Researcher: What is the target?

Modeller: A bacterial integron gene cassette protein, or possibly one domain of it. The site combines a helix, strands and loops, mixing acidic side chains with exposed aromatic ones. All structures and outcomes here are model predictions, not experimental results.

Researcher: The target sequence is: MNLIACEEIDWHDCVIRSVLISPVNDQVELLVDYPVNWDENQWAPRVLKFLDAHGYKEYEGPFAGTPTILAATSSTQQNGWKLIRLDTNAGFREVFCKGISLELPATG

The starting binder, a nanobody, is: EVQLVESGGGLVQTGDSLRLSCAASGSISSNPPAAWFRQAPGKQRELVARVTSGGGPKYADFAKVRFTISRDTAKQTVYLQMSSLRPEDTAVYYCAVRLRAELYWGQGTQVTVSS

In silico complex, binder last:
């Protein structure tokens, strides 16, 4: 498991393809198009996984196309959880979590 | 449209330090991902360092110890601090930003390191 700080993630221009919420494991997963090579401007699917995740919410209206992340911020709460806010072209999303990992998508 | 202007290059001696600047103008989103590349004569352009929109730096292996990328968001300016310069660092240094999943480039600034 490779935890990554919010500011080290290449959020900008990632397209969110799907969201999986797994309450049994307290996980939220975003399948995104992720920049994997700056030199050649190459993109590939990755999973941004929020660990110990709660309160995933979308504040987005109807929108033609797919949500694209424009910015992300992290603020540490008094209880030790982080509030992650993702600004998108369609609005924003929020989640409380204790960590973020960047993983290859599962085969399937 | 975005305009990128590099500055701070020049002729220096081995062991010197330089700070390159990349000033952005025009309509850009705050804090787009940015990078410094370099191209020596007869070589392919190569990544030196990059910074995410959140400010996280990443470096090529040759740059990890001697170079530091940073950003001043109020000035829309990205910096490359280079120390312990060597003749093999001689190159044109380019800044780039990624907007709407495409790369935009400056015209470059020459860095020449003499023995």
């Amino acid at each position: 498991m490779n935890l990554i700080a919010c500011e080290e993630i290449d959020w900008h221009d990632c397209v969110i393809r799907s969201v999986l919420i797994s309450p049994v494991n307290d996980q939220v997963e975003l399948l995104v198009d992720y920049p994997v090579n700056w030199d050649e401007n190459q993109w590939a699917p990755r999973v941004l996984k929020f660990l110990d995740a709660h309160g995933y919410k979308e504040y987005e209206g109807p929108f033609a196309g797919t949500p694209t992340i424009l910015a992300a911020t992290s603020s540490t709460q008094q209880n030790g959880w982080k509030l992650i806010r993702l600004d998108t072209n369609a609005g924003f999303r929020e989640v409380f979590c204790k960590g973020i990992s960047l993983e290859l998508p599962a085969t399937g | 449209e975005v305009q990128l202007v590099e500055s701070g290059g020049g002729l220096v001696q081995t062991g010197d330090s330089l700070r390159l600047s990349c000033a952005a103008s025009g309509s850009i989103s705050s804090n787009p991902p940015a990078a410094w590349f370099r191209q020596a004569p007869g070589k392919q352009r190569e990544l030196v360092a990059r910074v995410t929109s959140g400010g996280g730096p990443k470096y090529a292996d040759f740059a990890k110890v001697r170079f530091t990328i940073s950003r001043d968001t109020a000035k829309q300016t990205v910096y490359l601090q280079m120390s312990s310069l060597r003749p093999e660092d001689t190159a044109v240094y380019y800044c780039a930003v990624r907007l709407r999943a495409e790369l935009y480039w400056g015209q470059g600034t020459q860095v020449t390191v003499s023995s």

How do they meet?

Modeller: Numbering runs sequentially along each chain, not by an antibody scheme. The binder's CDR1, CDR3 and framework gather around target W38. CDR2 meets target E7, E8, D10 and H12, while CDR3 also reaches target D13, N41 and W43. Each step is compared with the running best, initially this design.

Researcher: Is the L103W variant predicted to be a stronger binder?

Modeller: No, far weaker. Binder L103, in CDR3, rests against target W38 and N41. With tryptophan there, the complex cannot be placed reliably. The large ring may not fit where leucine does.

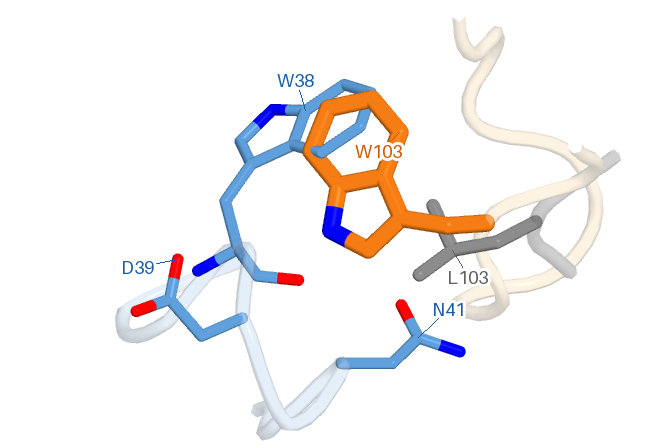
L103W laid onto the earlier design's pose near target W38, D39 and N41, with the old side chain gray, the new one orange and target residues blue. Each close-up shows one of several predicted models, with close polar atoms joined by dashes; some don't hold up in repeat predictions, and the text doesn't count them.

Researcher: What's the predicted binding outcome of S53Y, in CDR2?

Modeller: A large reduction. The small serine lies against target H12, and the tyrosine variant has no dependable binding mode. Space beside that histidine may be limited.

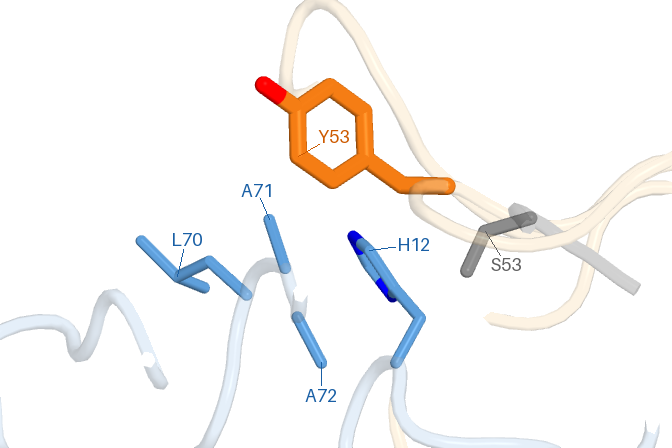
S53Y with target H12, L70, A71 and A72.

Researcher: What is G55L, in the same loop, expected to do to binding?

Modeller: Weaken it greatly. The glycine only grazes target E7, yet with leucine the binder's position becomes uncertain. Glycine permits backbone angles that other residues resist, so the loop's shape may depend on it.

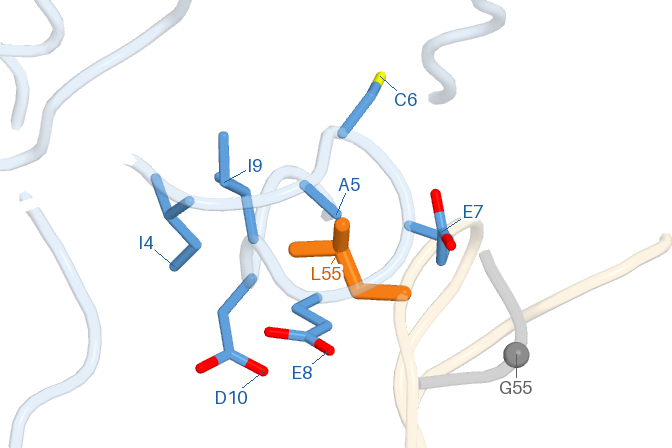
G55L laid onto the earlier design's pose, with target I4 through D10.

Researcher: If we introduce A101R in CDR3, should we expect the binder to improve?

Modeller: Yes, improvement is expected. Alanine hydrogen-bonds through its backbone to target D13 and N41 and touches W43. Arginine keeps all that, lies along D13 and D33, hydrogen-bonds to the D13 backbone and forms a salt bridge with D33. A long, positive side chain seems to suit this acidic patch, even though binder K58 loses its salt bridge to target D10. The running best now carries A101R.

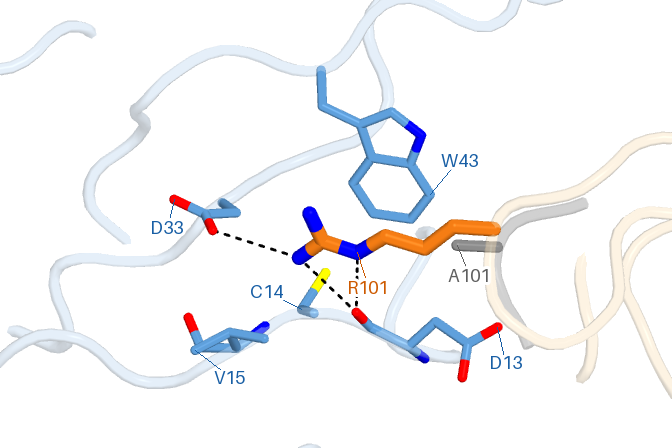
A101R with target D13, C14, V15, D33 and W43.

Researcher: Does S53K give a stronger predicted binder than the running best?

Modeller: No, a much weaker one. The serine now just brushes target H12, and lysine leaves no trustworthy arrangement of the complex. Since tyrosine also fares badly here, size is a plausible shared cause.

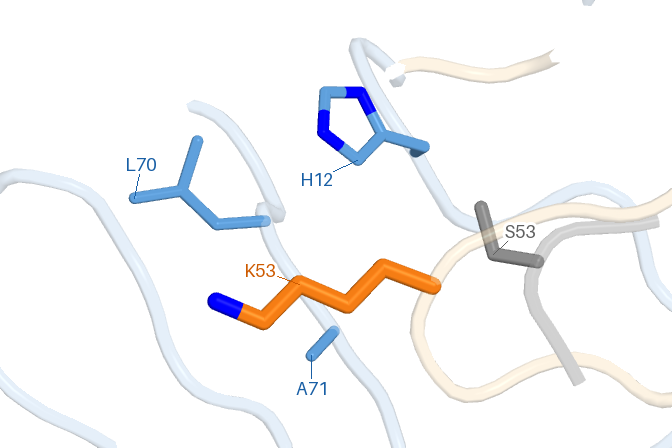
S53K with target H12, L70 and A71.

Researcher: What's the modelled outcome of A96P, at the base of CDR3?

Modeller: A steep reduction in binding. The alanine has only marginal contact with target W38, and the proline variant finds no convincing fit. Proline lacks a backbone hydrogen-bond donor and may distort the strand leading into the loop.

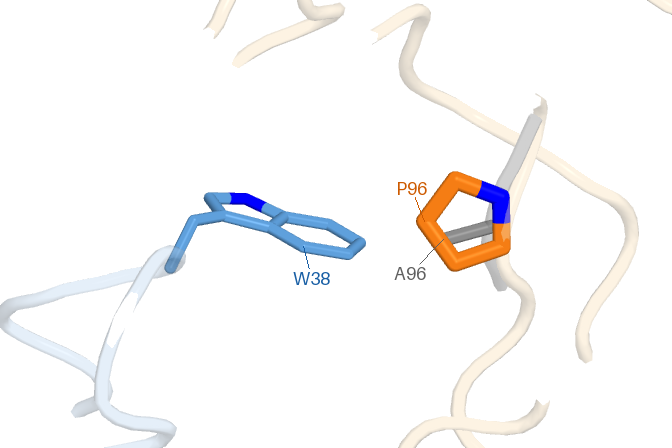
A96P laid onto the earlier design's pose, with target W38.

Researcher: What does G54T, in CDR2, do to predicted binding?

Modeller: It weakens it. Glycine hardly meets target E7, whereas threonine hydrogen-bonds to its backbone and touches both E7 and A72. Binder S53 settles against target H12, and binder K58 bonds to the E8 backbone and D10. These gains don't explain the decline, though a branched residue might strain the turn.

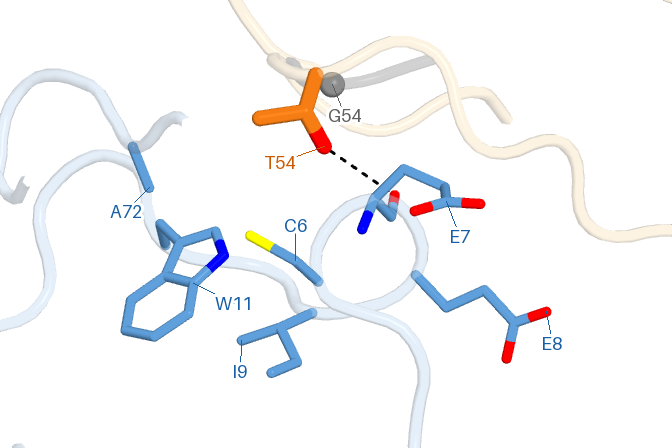
G54T with target C6, E7, E8, I9, W11 and A72.

Researcher: Should we expect R98H, in CDR3, to improve the binder?

Modeller: No, expect a decline. The arginine lies across target P35 and W38. Histidine stays against W38 and hydrogen-bonds to it, but loses P35. Binder K58 regains its salt bridge to target D10, while binder T52 slips off D10. Arginine's reach may be worth more than the new bonds.

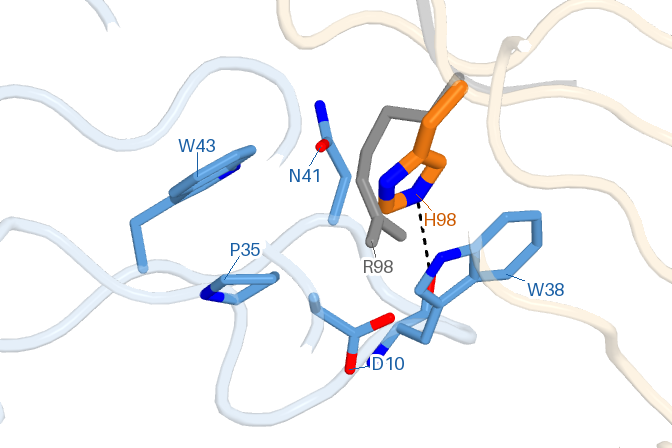
R98H with target D10, P35, W38, N41 and W43.

Researcher: Is G56R, in CDR2, a stronger binder in the predictions?

Modeller: No, weaker. The glycine makes a backbone-to-backbone hydrogen bond with target E7. Arginine trades that for contact with E7 and E8, including a salt bridge to E8. Binder K58 gains a bond to the E8 backbone, and T52 loses target D10. Pairing opposite charges is evidently not enough here.

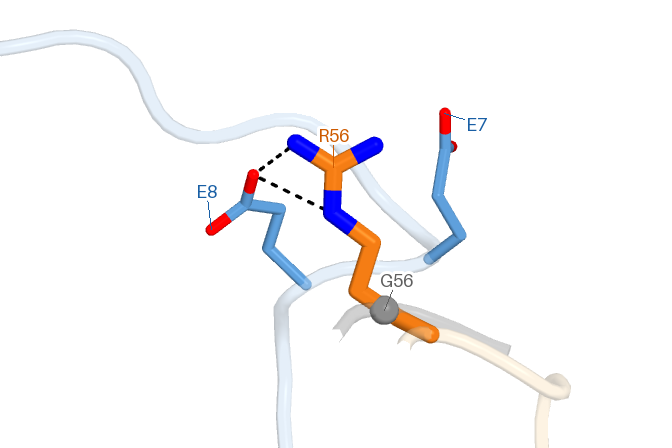
G56R with target E7 and E8.

Researcher: And the predicted outcome of G56N?

Modeller: A reduction in binding. Asparagine also gives up the backbone bond and rests against target E7 and E8. Binder K58 bonds to the E8 backbone and D10, S53 meets target H12, and T52 leaves D10. This small polar side chain may offer too little to repay the lost bond.

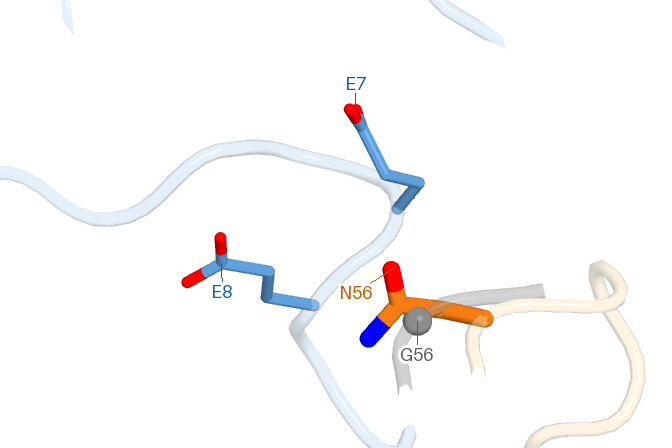
G56N with target E7 and E8.

Researcher: What is G56Y computed to do to binding?

Modeller: Strengthen it. Tyrosine likewise replaces the backbone bond with contact against target E7 and E8. Binder K58 bonds to the E8 backbone and D10, and T52 leaves D10. Asparagine makes nearly the same contacts, so they alone don't explain the difference. Perhaps the flat ring covers the glutamates' carbon chains better than asparagine or flexible arginine can. The running best becomes G56Y+A101R.

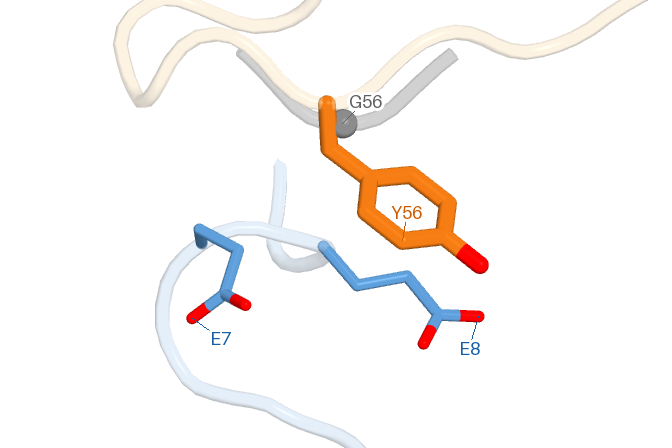
G56Y with target E7 and E8.

Researcher: If we introduce R98Y, should we expect an improvement?

Modeller: No, expect a sharp decline. Tyrosine keeps target W38 and hydrogen-bonds to N41, but gives up P35. Binder S30 gains a bond to target H12, while binder F37 loses target W38 and binder L103 loses N41. The ring seems to disturb its neighbours' fit.

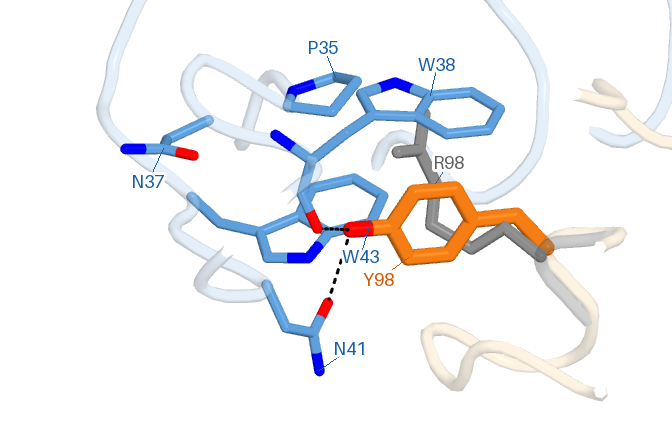
R98Y with target P35, N37, W38, N41 and W43.

Researcher: Is the R100Y variant, in CDR3, predicted to bind more strongly?

Modeller: No, about equally. Both residues hydrogen-bond to target D13 through their backbone, which probably explains why the side chain matters little. Binder S30 gains a bond to target H12 without evident benefit. The running best keeps arginine.

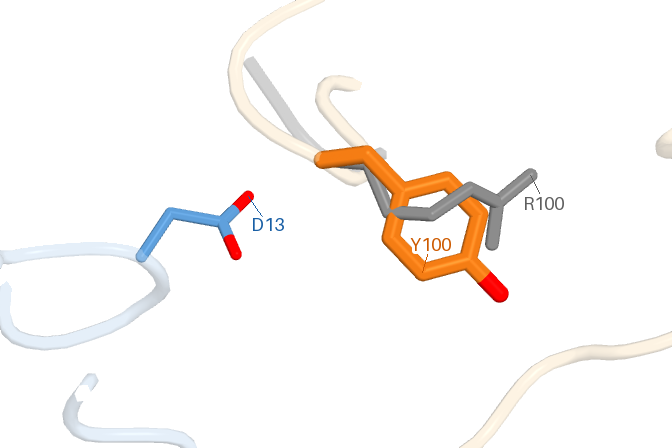
R100Y with target D13.

Researcher: What's the predicted binding outcome of L99D, next door?

Modeller: An improvement. Leucine only skims target H12 and D13, while aspartate hydrogen-bonds to H12. It also brings a negative charge close to D13, but the new bond appears to outweigh that repulsion. The running best becomes G56Y+L99D+A101R.

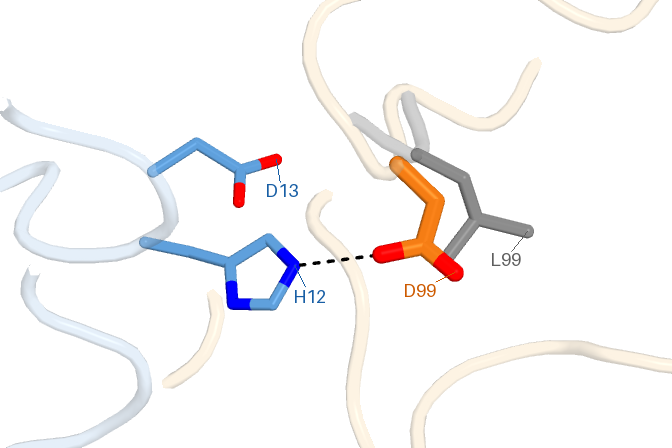
L99D with target H12 and D13.

Researcher: What does P33I, in CDR1, do to modelled binding?

Modeller: It weakens it greatly. Proline sits against target H12 and W38. Isoleucine keeps both and adds D10, but binder R50 loses target W38, and binder K58 loses its bonds to the E8 backbone and D10. The extra bulk may nudge CDR2 out of place.

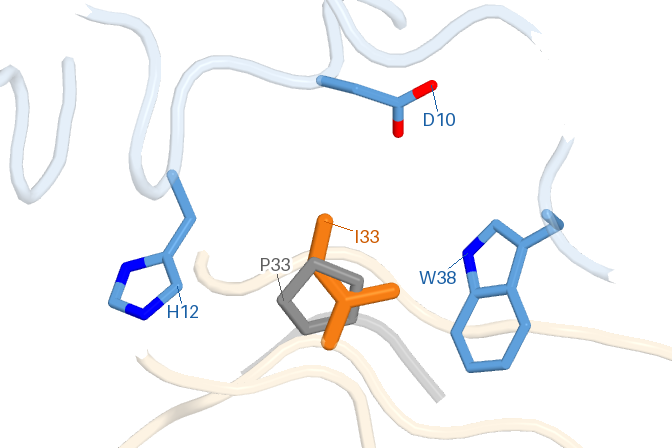
P33I with target D10, H12 and W38.

Researcher: With D99 now in the binder, should we expect R98Y to improve it?

Modeller: No, again expect a large decline. Tyrosine touches target W38 and W43 and hydrogen-bonds to N41 and W43, but loses P35. Binder F37 again comes off target W38, K58 loses the E8 backbone, and R101 lies less closely against D13. Every swap tried at 98 gives up P35, suggesting that arginine's span matters.

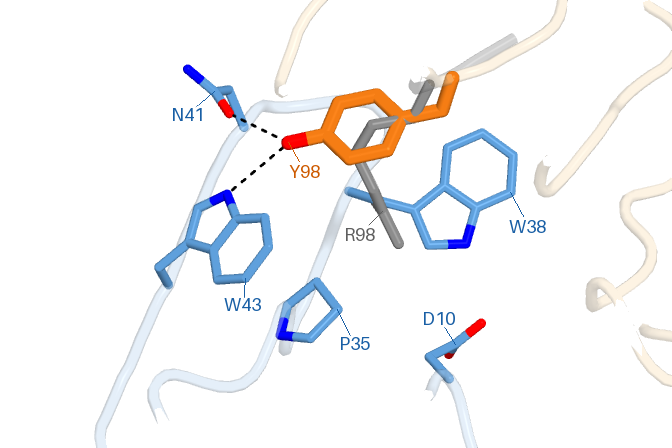
R98Y with target D10, P35, W38, N41 and W43.

Researcher: Is R101I a stronger predicted binder than the running best?

Modeller: No, weaker. Isoleucine keeps the backbone bonds to target D13 and N41 and still touches D13 and W43. It loses the D33 salt bridge and arginine's hydrogen bond to the D13 backbone. That suggests arginine's charged tip supplies something that hydrophobic contact alone cannot.

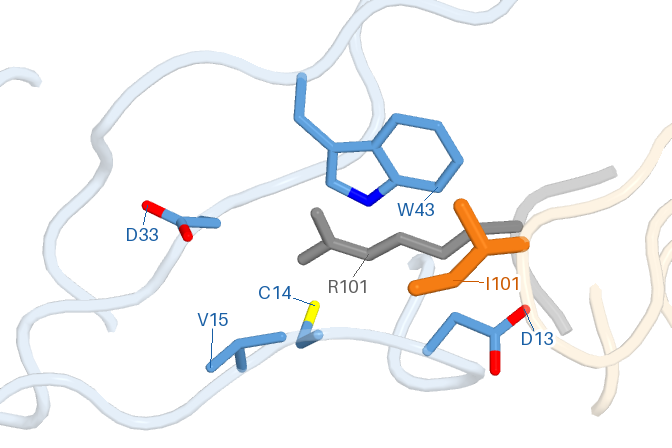
R101I with target D13, C14, V15, D33 and W43.

Researcher: What's the computed outcome of P33Y?

Modeller: A large reduction in binding. Tyrosine retains target H12 and W38, adds D10 and hydrogen-bonds to the backbones of D10 and H12. Binder S53 and L103 pick up target H12 and D39 respectively. However, binder K58 loses its D10 salt bridge and R101 loosens against D13. As with isoleucine, a larger residue seems to unsettle contacts elsewhere.

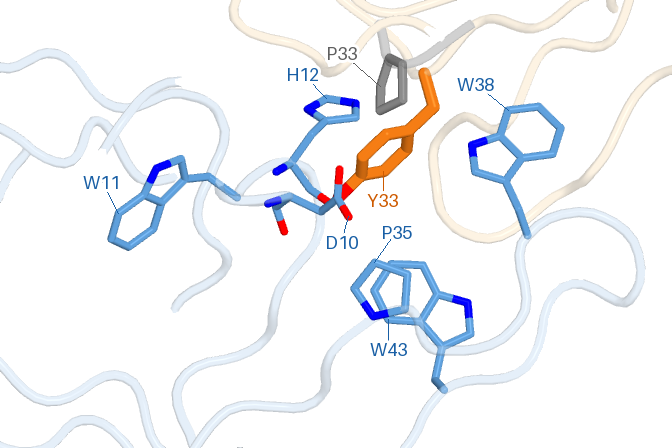
P33Y with target D10, W11, H12, P35, W38 and W43.

Researcher: What is P33A expected to do to binding?

Modeller: Weaken it, though less than the larger residues do. Alanine keeps target W38 but no longer reaches H12. Proline appears to be the size that meets both without crowding, and its rigidity may help too.

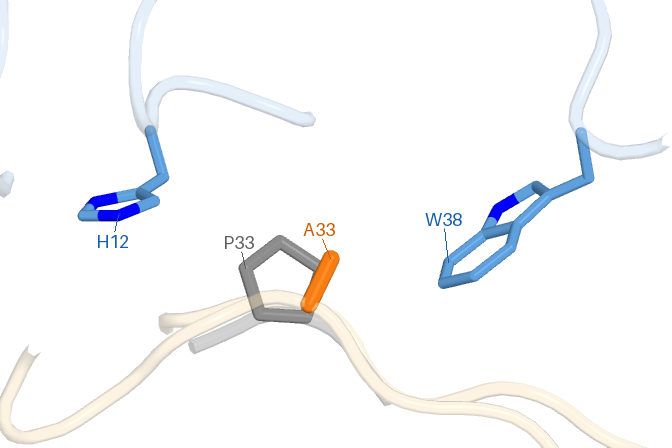
P33A with target H12 and W38.

Researcher: Which design comes out best overall?

Modeller: G56Y+L99D+A101R, which is predicted to bind far better than the start, with a confidently modelled interface.

Its sequence is: EVQLVESGGGLVQTGDSLRLSCAASGSISSNPPAAWFRQAPGKQRELVARVTSGGYPKYADFAKVRFTISRDTAKQTVYLQMSSLRPEDTAVYYCAVRDRRELYWGQGTQVTVSS

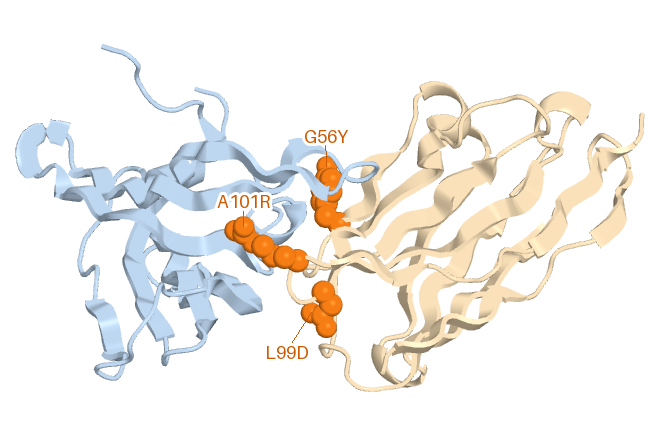
The whole final complex, with the target pale blue, the binder pale orange and side chains that differ from the start as orange spheres.

Researcher: So what does this target want from a binder?

Modeller: The predictions favor a close fit around target W38, supplied by binder P33, A35, F37, R50, R98 and L103. Within that group they prefer compact proline at 33, long arginine at 98 and leucine over tryptophan at 103.

Around it, they favor arginine at binder 101 to reach target D33, aspartate at 99 to bond with target H12, and tyrosine at 56 against target E7 and E8. Binder 100 acts through its backbone and tolerates tyrosine. The final model also pairs binder R50 and K58 with target D10, and binder R45 with target D39, though no swap tests those positions directly.

They disfavor enlarging binder S53, G54 or G55, placing proline at 96, and putting rings at 98 or bulkier residues at 33. An added hydrogen bond or salt bridge does not by itself mean stronger predicted binding, especially when the swap costs contacts already in place.